Designing an antibody Fv against an ABM domain protein

The target is an ABM domain-containing protein from Chloroflexota, and the sequence used may be one domain of it: MFYAINGIKLKPGVREEFVRLLEANARGASNEPGCISFNVIQDNSNPDVLWFIEAYEQEKDFEDHQQTLHFKEWHPHFNRMIEEFIPNADVMGYPIYPPASGWSENT

The binder is an antibody Fv, which starts as: VH: EVQLVESGGGLIQPGGSLRLSCAASGLTLSSSVMSWVRQAPGKGLEWVSVLLRNGNTHYAGSVKGRFTISRDNSKNTLYLQMNSLRAEDTAVYYCARLASFWSFLVWGQGTTVTVSS VL: DIQMTQSPSSLSASVGDRVTITCRASQSIYKYLNWYQQKPGKAPKLLIYAASKLESGVPSRFSGSGSGTDFTLTISSLQPEDFATYYCQQGYDTKGLTFGPGTKVDIK

Structure prediction before any mutation:
């Protein structure tokens, strides 16, 4: 299981539009056989900061996600609405705890 | 090593019922998109059904209403319940795990179902 | 359902030949086209996904191309172990996945 975690800051005034457009990409990603989960959370301290928490079976599934039709239809909108990526906060890696079998057990 | 092992095939009369099993090792079924694919003797591949991670299912028109895909996460086993069997359901049945671009990446070796009088 | 056709239905070729198999979809499937090899008595094996991406462990003599409705599988230099039936499959309509009818490749 491979995790990708990144944060973004939205441009002022676009949050409602961004979330609406995000739902289509998130549904597409969640239906990818290689995508285990696709979660977006709003930062409690800044509502214009969103955190993407994505899980894939393998790193190649994350790379393949970026080649899908729903990602390519989404990505230009993502680019025009983000102000910046949260610096030094991108993480890619593998789960240590709980053991890998426990990460999807409750869904 | 990832393996899928089908079982439960056999000879059955038309109108009968049969349940196929697919035991998985090296992967967790609850986090996988799983499918059944069949192949009649001397014929091509025919998709039968898919089970998504969220529990949603889809079926080929030829089996809808007669076949049910399901899983038991505690046994890491996929099932295909086949009811109201017909001669045209005679095939080798494969279970498979789907991957990127809805490709069928991991296949079992198949179990044979023969529906005849 | 999206109908898939393949051409030719069968062919005979010699070791070392370049072999080309085509697949056509009844509507655009973009790049959601996958190719499989199946030998008698065996399960299918994924060769190529997303029209042109070579699956891990598949020999580089296999390649795929195309997008939209027209796709091609090419074997650049046929080997004795390449005797098989080859199937294309669309992954675009995820509620009705479909395979092509297959192309049988025999050694001459």

The target site combines a stretch around N31, P33 and I36, the acidic residues E57, D61 and D64, and a patch formed by Q67, T68 and L69. Binder residues carry the prefix VH or VL and are numbered sequentially along each chain; unprefixed residues belong to the target. None of these binders has been made or tested, so all structures and binding effects are predictions. Each trial is compared with the baseline, the best design so far.

Problem: What does VL Y30G, in CDR-L1, do?

Solution: The variant is expected to be a weaker binder. The tyrosine rests against target L69, and glycine has no side chain to cover that leucine. Lost hydrophobic packing is a plausible cause, although the variant cannot be placed reliably on the target.

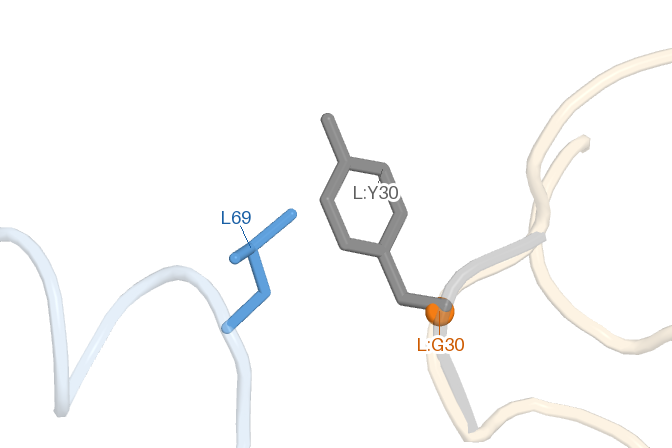
VL Y30G overlaid on the baseline pose near target L69, with the old side chain gray, the new residue orange and the target blue. Here and below, any dashes link polar atoms that lie close in one sampled model; the discussion ignores those that don't recur across predictions.

Problem: What happens when VL Y30M is paired with the framework substitution VL Y49G?

Solution: A weaker binder is expected. In the baseline, VL Y30 touches L69, while VL Y49 lies against D64 and hydrogen-bonds to it. The variant's contacts are uncertain, and neither substitution can be blamed alone.

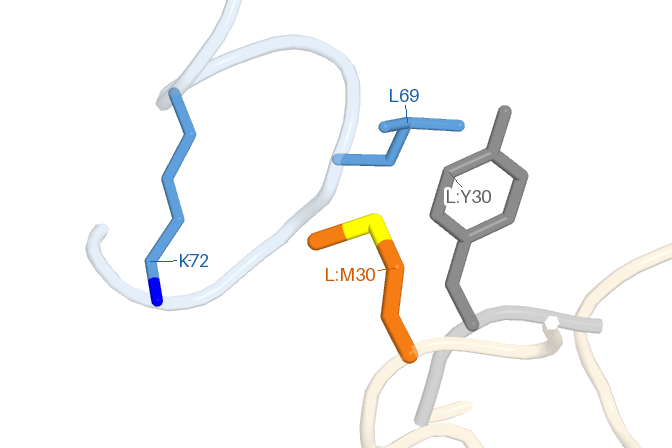
VL Y30M with target L69 and K72.

Problem: How does VH L29S, in CDR-H1, fare?

Solution: This design is expected to be a stronger binder and becomes the baseline. The leucine makes no lasting target contact, whereas serine touches E105. Target E57 also gains hydrogen bonds from VH T28 and VH S32 and a salt bridge from VH R53. The smaller residue may let the loop settle against this acidic surface.

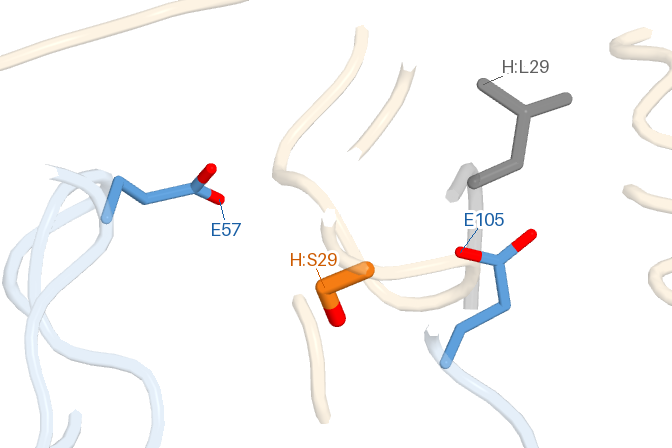
VH L29S with target E57 and E105, the old binder overlaid on the new pose.

Problem: What follows from VL Y30L?

Solution: It is expected to give a weaker binder. Leucine is hydrophobic, but perhaps cannot cover L69 as the broad tyrosine ring does. Without a dependable model of the complex, that remains an inference.

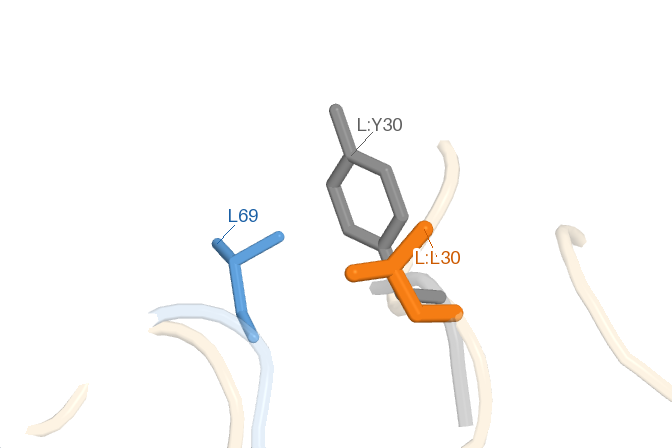
VL Y30L beside target L69.

Problem: What is the effect of VH F101N, in CDR-H3?

Solution: A far weaker binder is expected. The phenylalanine lies across D64, Q67 and T68, a surface that small, polar asparagine probably cannot span. Where the variant would sit is unclear.

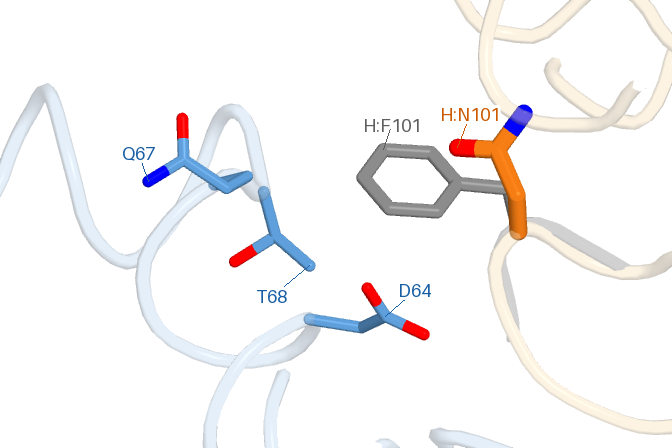
VH F101N overlaid on the baseline pose, with target D64, Q67 and T68.

Problem: What do VH S30L and VH S32T do together in CDR-H1?

Solution: Predicted binding is about the same, so the baseline stays. Leucine leans on E105 where serine made a backbone hydrogen bond. Threonine only grazes E57, which loses its hydrogen bonds from VH S32 and VH T28. New packing may offset the lost polar contacts.

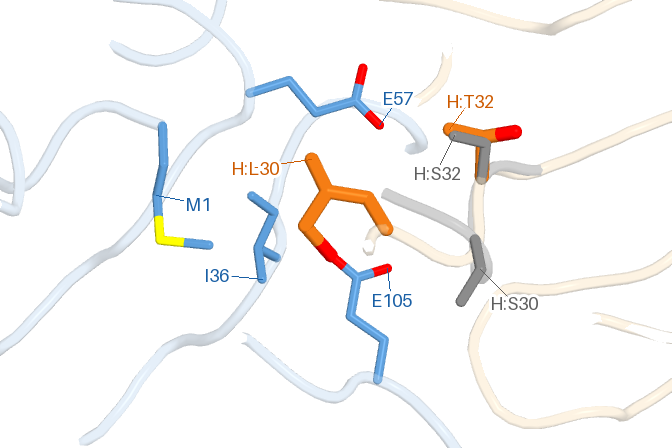
VH S30L and VH S32T with target M1, I36, E57 and E105, the old binder overlaid on the new pose.

Problem: How about VH S30R together with VL T94D, in CDR-L3?

Solution: The pair is expected to make a stronger binder, and both are carried forward. Arginine keeps the backbone hydrogen bond to E105, adds a salt bridge to it and bonds to the backbone of S101. VL residue 94 has no consistent target contact before or after. Charge pairing is a plausible explanation, but neither substitution is tested alone.

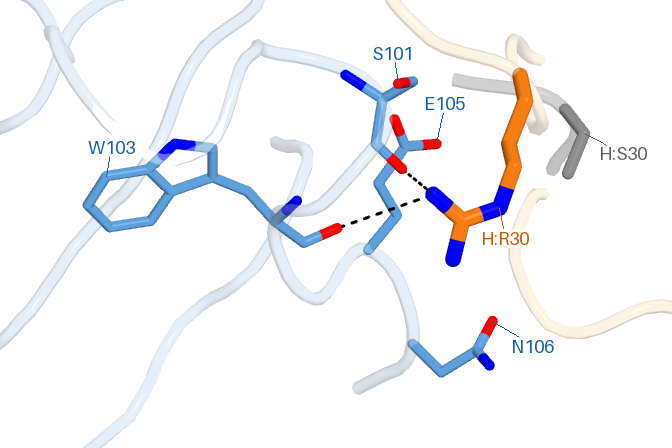
VH S30R with target S101, W103, E105 and N106.

Problem: What comes of combining VH S29K and VL Y49F?

Solution: The result is expected to be a weaker binder. Lysine touches S101, giving up serine's contact with I36 and hydrogen bond to E105. Nearby, VH R30 gains packing, but the loop loses further hydrogen bonds. Phenylalanine still rests on D64 but lacks the hydroxyl that bonded to it. Either change could be responsible.

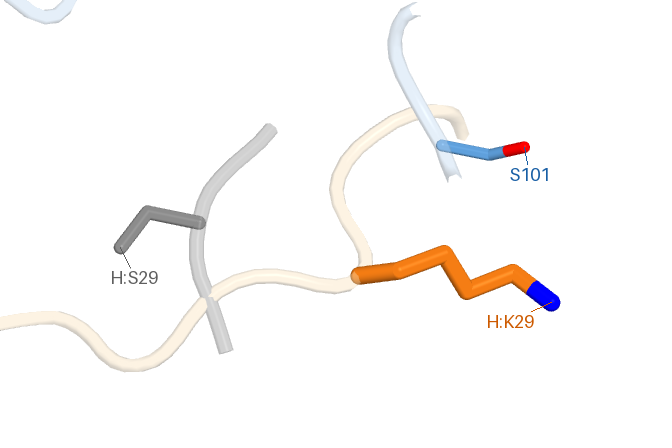
VH S29K with target S101, the old binder overlaid on the new pose.

Problem: What does VL Y49K do alone?

Solution: It yields what is expected to be a weaker binder. Lysine replaces tyrosine's packing and hydrogen bond at D64 with a salt bridge, but sits near the positive K60. Hydrogen bonds from VH R30 to S101 and VH S100 to D61 also disappear. Repulsion and the missing ring may outweigh the new charge pair.

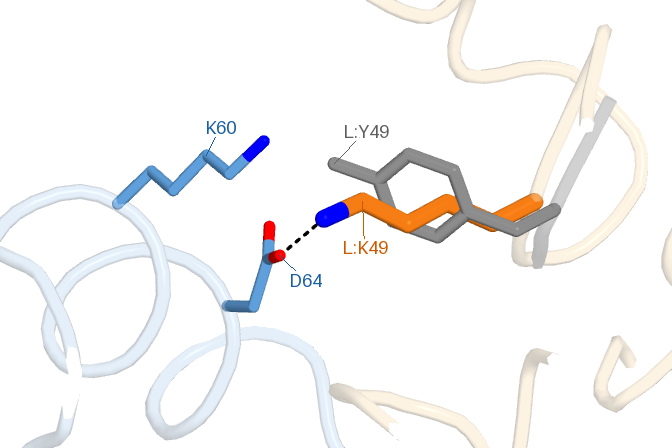
VL Y49K with target K60 and D64.

Problem: How does the design respond to VH L52K, in CDR-H2?

Solution: A stronger binder is expected, and the lysine joins the baseline. Where leucine had no regular target partner, lysine hydrogen-bonds to N31, and VL D94 now does so too. The long polar side chain seems to help both chains engage this asparagine.

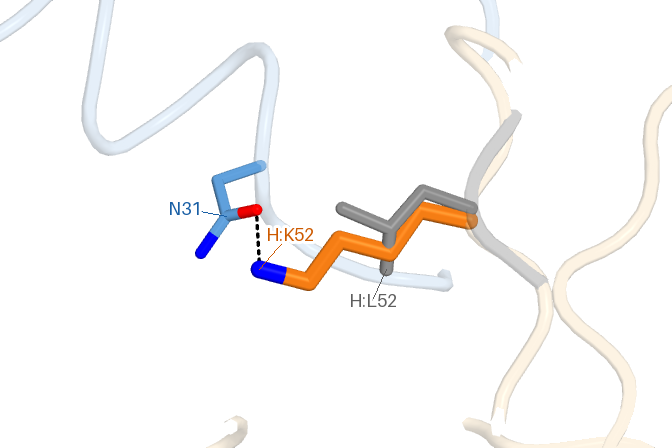
VH L52K beside target N31.

Problem: What happens with VH L98P, in CDR-H3?

Solution: This variant is expected to be a stronger binder and is kept. Both residues sit against P33, so that contact does not explain the gain. Elsewhere, VH S29 switches its hydrogen bond from E105 to E57 and VH N54 meets T107, while VH S32 loses its bond to E57 and VH R53 its packing on C35. Proline's rigidity may favor a suitable loop shape.

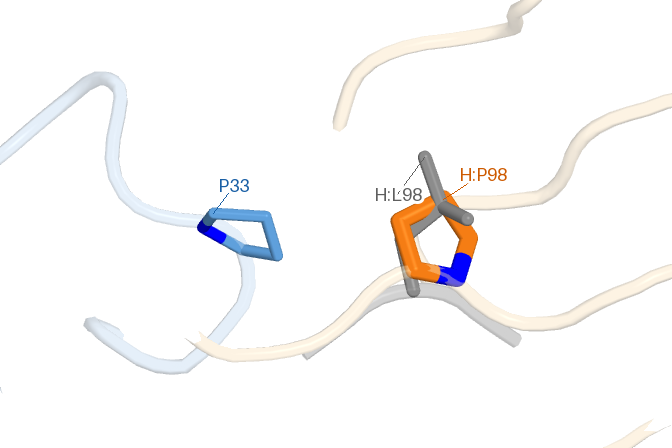
VH L98P beside target P33.

Problem: What is the outcome of VL Y49H with VL D94M?

Solution: Together they are expected to make a weaker binder. Histidine preserves tyrosine's contacts with D64, while methionine touches N31 without aspartate's hydrogen bond. VH W102 trades packing on N31 for a bond to its backbone, and CDR-H1 loses bonds to E57 and E105. The lost polar contacts may matter, but the substitutions' effects cannot be separated.

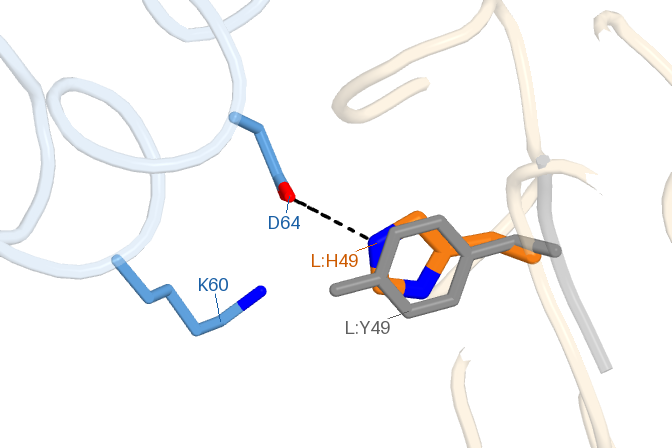
VL Y49H with target K60 and D64.

Problem: How do VH R53K, in CDR-H2, and VH P98I fare together?

Solution: The expectation is a weaker binder. Arginine bonds to the backbones of P33 and C35, rests on I36 and forms salt bridges with E57 and E105. Lysine only touches P33 and bonds to C35, and CDR-H1 loses hydrogen bonds too. Arginine's branched tip probably serves more partners, though isoleucine, while still contacting P33, also removes proline's constraint.

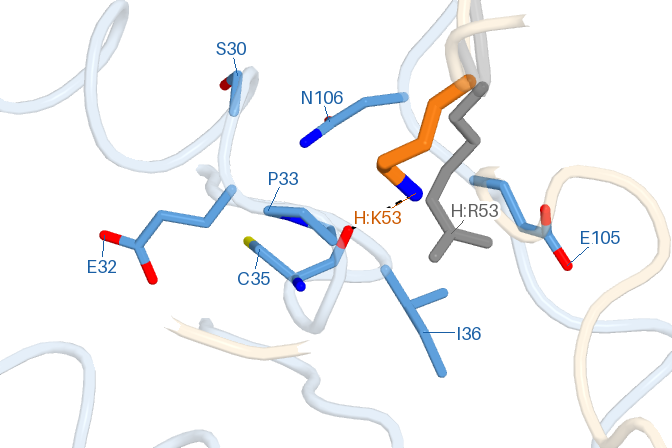
VH R53K with target residues including P33, C35, I36 and E105.

Problem: What does VH R97D do in CDR-H3?

Solution: Reversing the charge is expected to give a weaker binder. Arginine's salt bridge with E57 vanishes, and aspartate finds no stable partner, possibly because the glutamate repels it. CDR-H1 also loses bonds to E57 and E105, although VL Y49 gains one to K60.

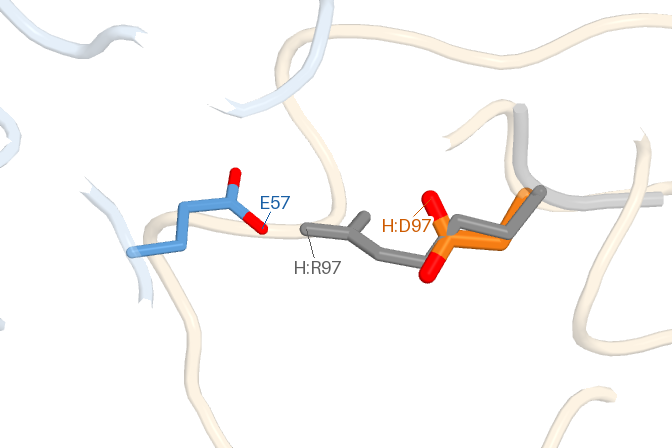
VH R97D beside target E57.

Problem: What results from VL Y32T, in CDR-L1, with VL D94L?

Solution: This design is expected to be a far weaker binder. Tyrosine covers L69 and bonds to its backbone; threonine does neither. Leucine touches N31 without aspartate's hydrogen bond, and VH contacts with E105 and T107 are lost. New contacts from VL Y30 and VH W102 apparently cannot compensate, and each substitution's share is unknown.

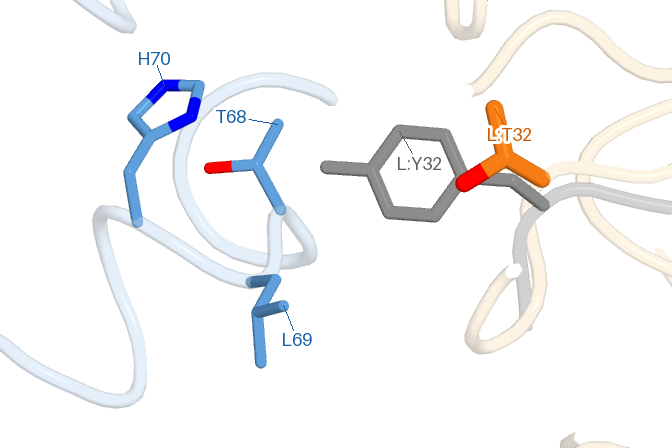
VL Y32T with target T68, L69 and H70.

The best design carries VH L29S, VH S30R, VH L52K, VH L98P and VL T94D. Its interface is modelled with confidence, and it is expected to be a far stronger binder than the start: VH: EVQLVESGGGLIQPGGSLRLSCAASGLTSRSSVMSWVRQAPGKGLEWVSVLKRNGNTHYAGSVKGRFTISRDNSKNTLYLQMNSLRAEDTAVYYCARPASFWSFLVWGQGTTVTVSS VL: DIQMTQSPSSLSASVGDRVTITCRASQSIYKYLNWYQQKPGKAPKLLIYAASKLESGVPSRFSGSGSGTDFTLTISSLQPEDFATYYCQQGYDDKGLTFGPGTKVDIK

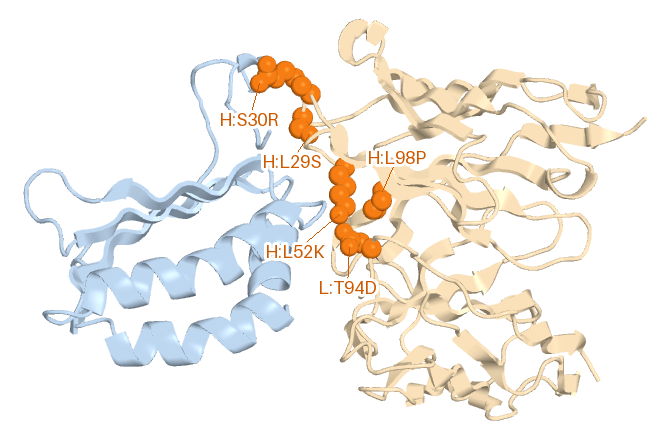
The whole final complex, with the target pale blue, the binder pale orange and the changed side chains as orange spheres.

The predictions favor hydrogen-bond donors and positive charge facing target E57 and E105: a small serine at VH 29 and arginines at VH 30, 53 and 97. At N31 they favor polar partners, VH K52 and VL D94, and against P33 they favor proline at VH 98, alongside VH V33 and VH W102. The surface from D64 to L69 is best served by the aromatic rings of VH F101, VL Y30, VL Y32 and VL Y49.

They disfavor replacing those rings, placing an acid opposite E57, putting lysine near K60 or making VL 94 hydrophobic. The evidence for VH 30, VH 53, VL 32 and VL 94 comes only from paired substitutions, so those preferences are less certain.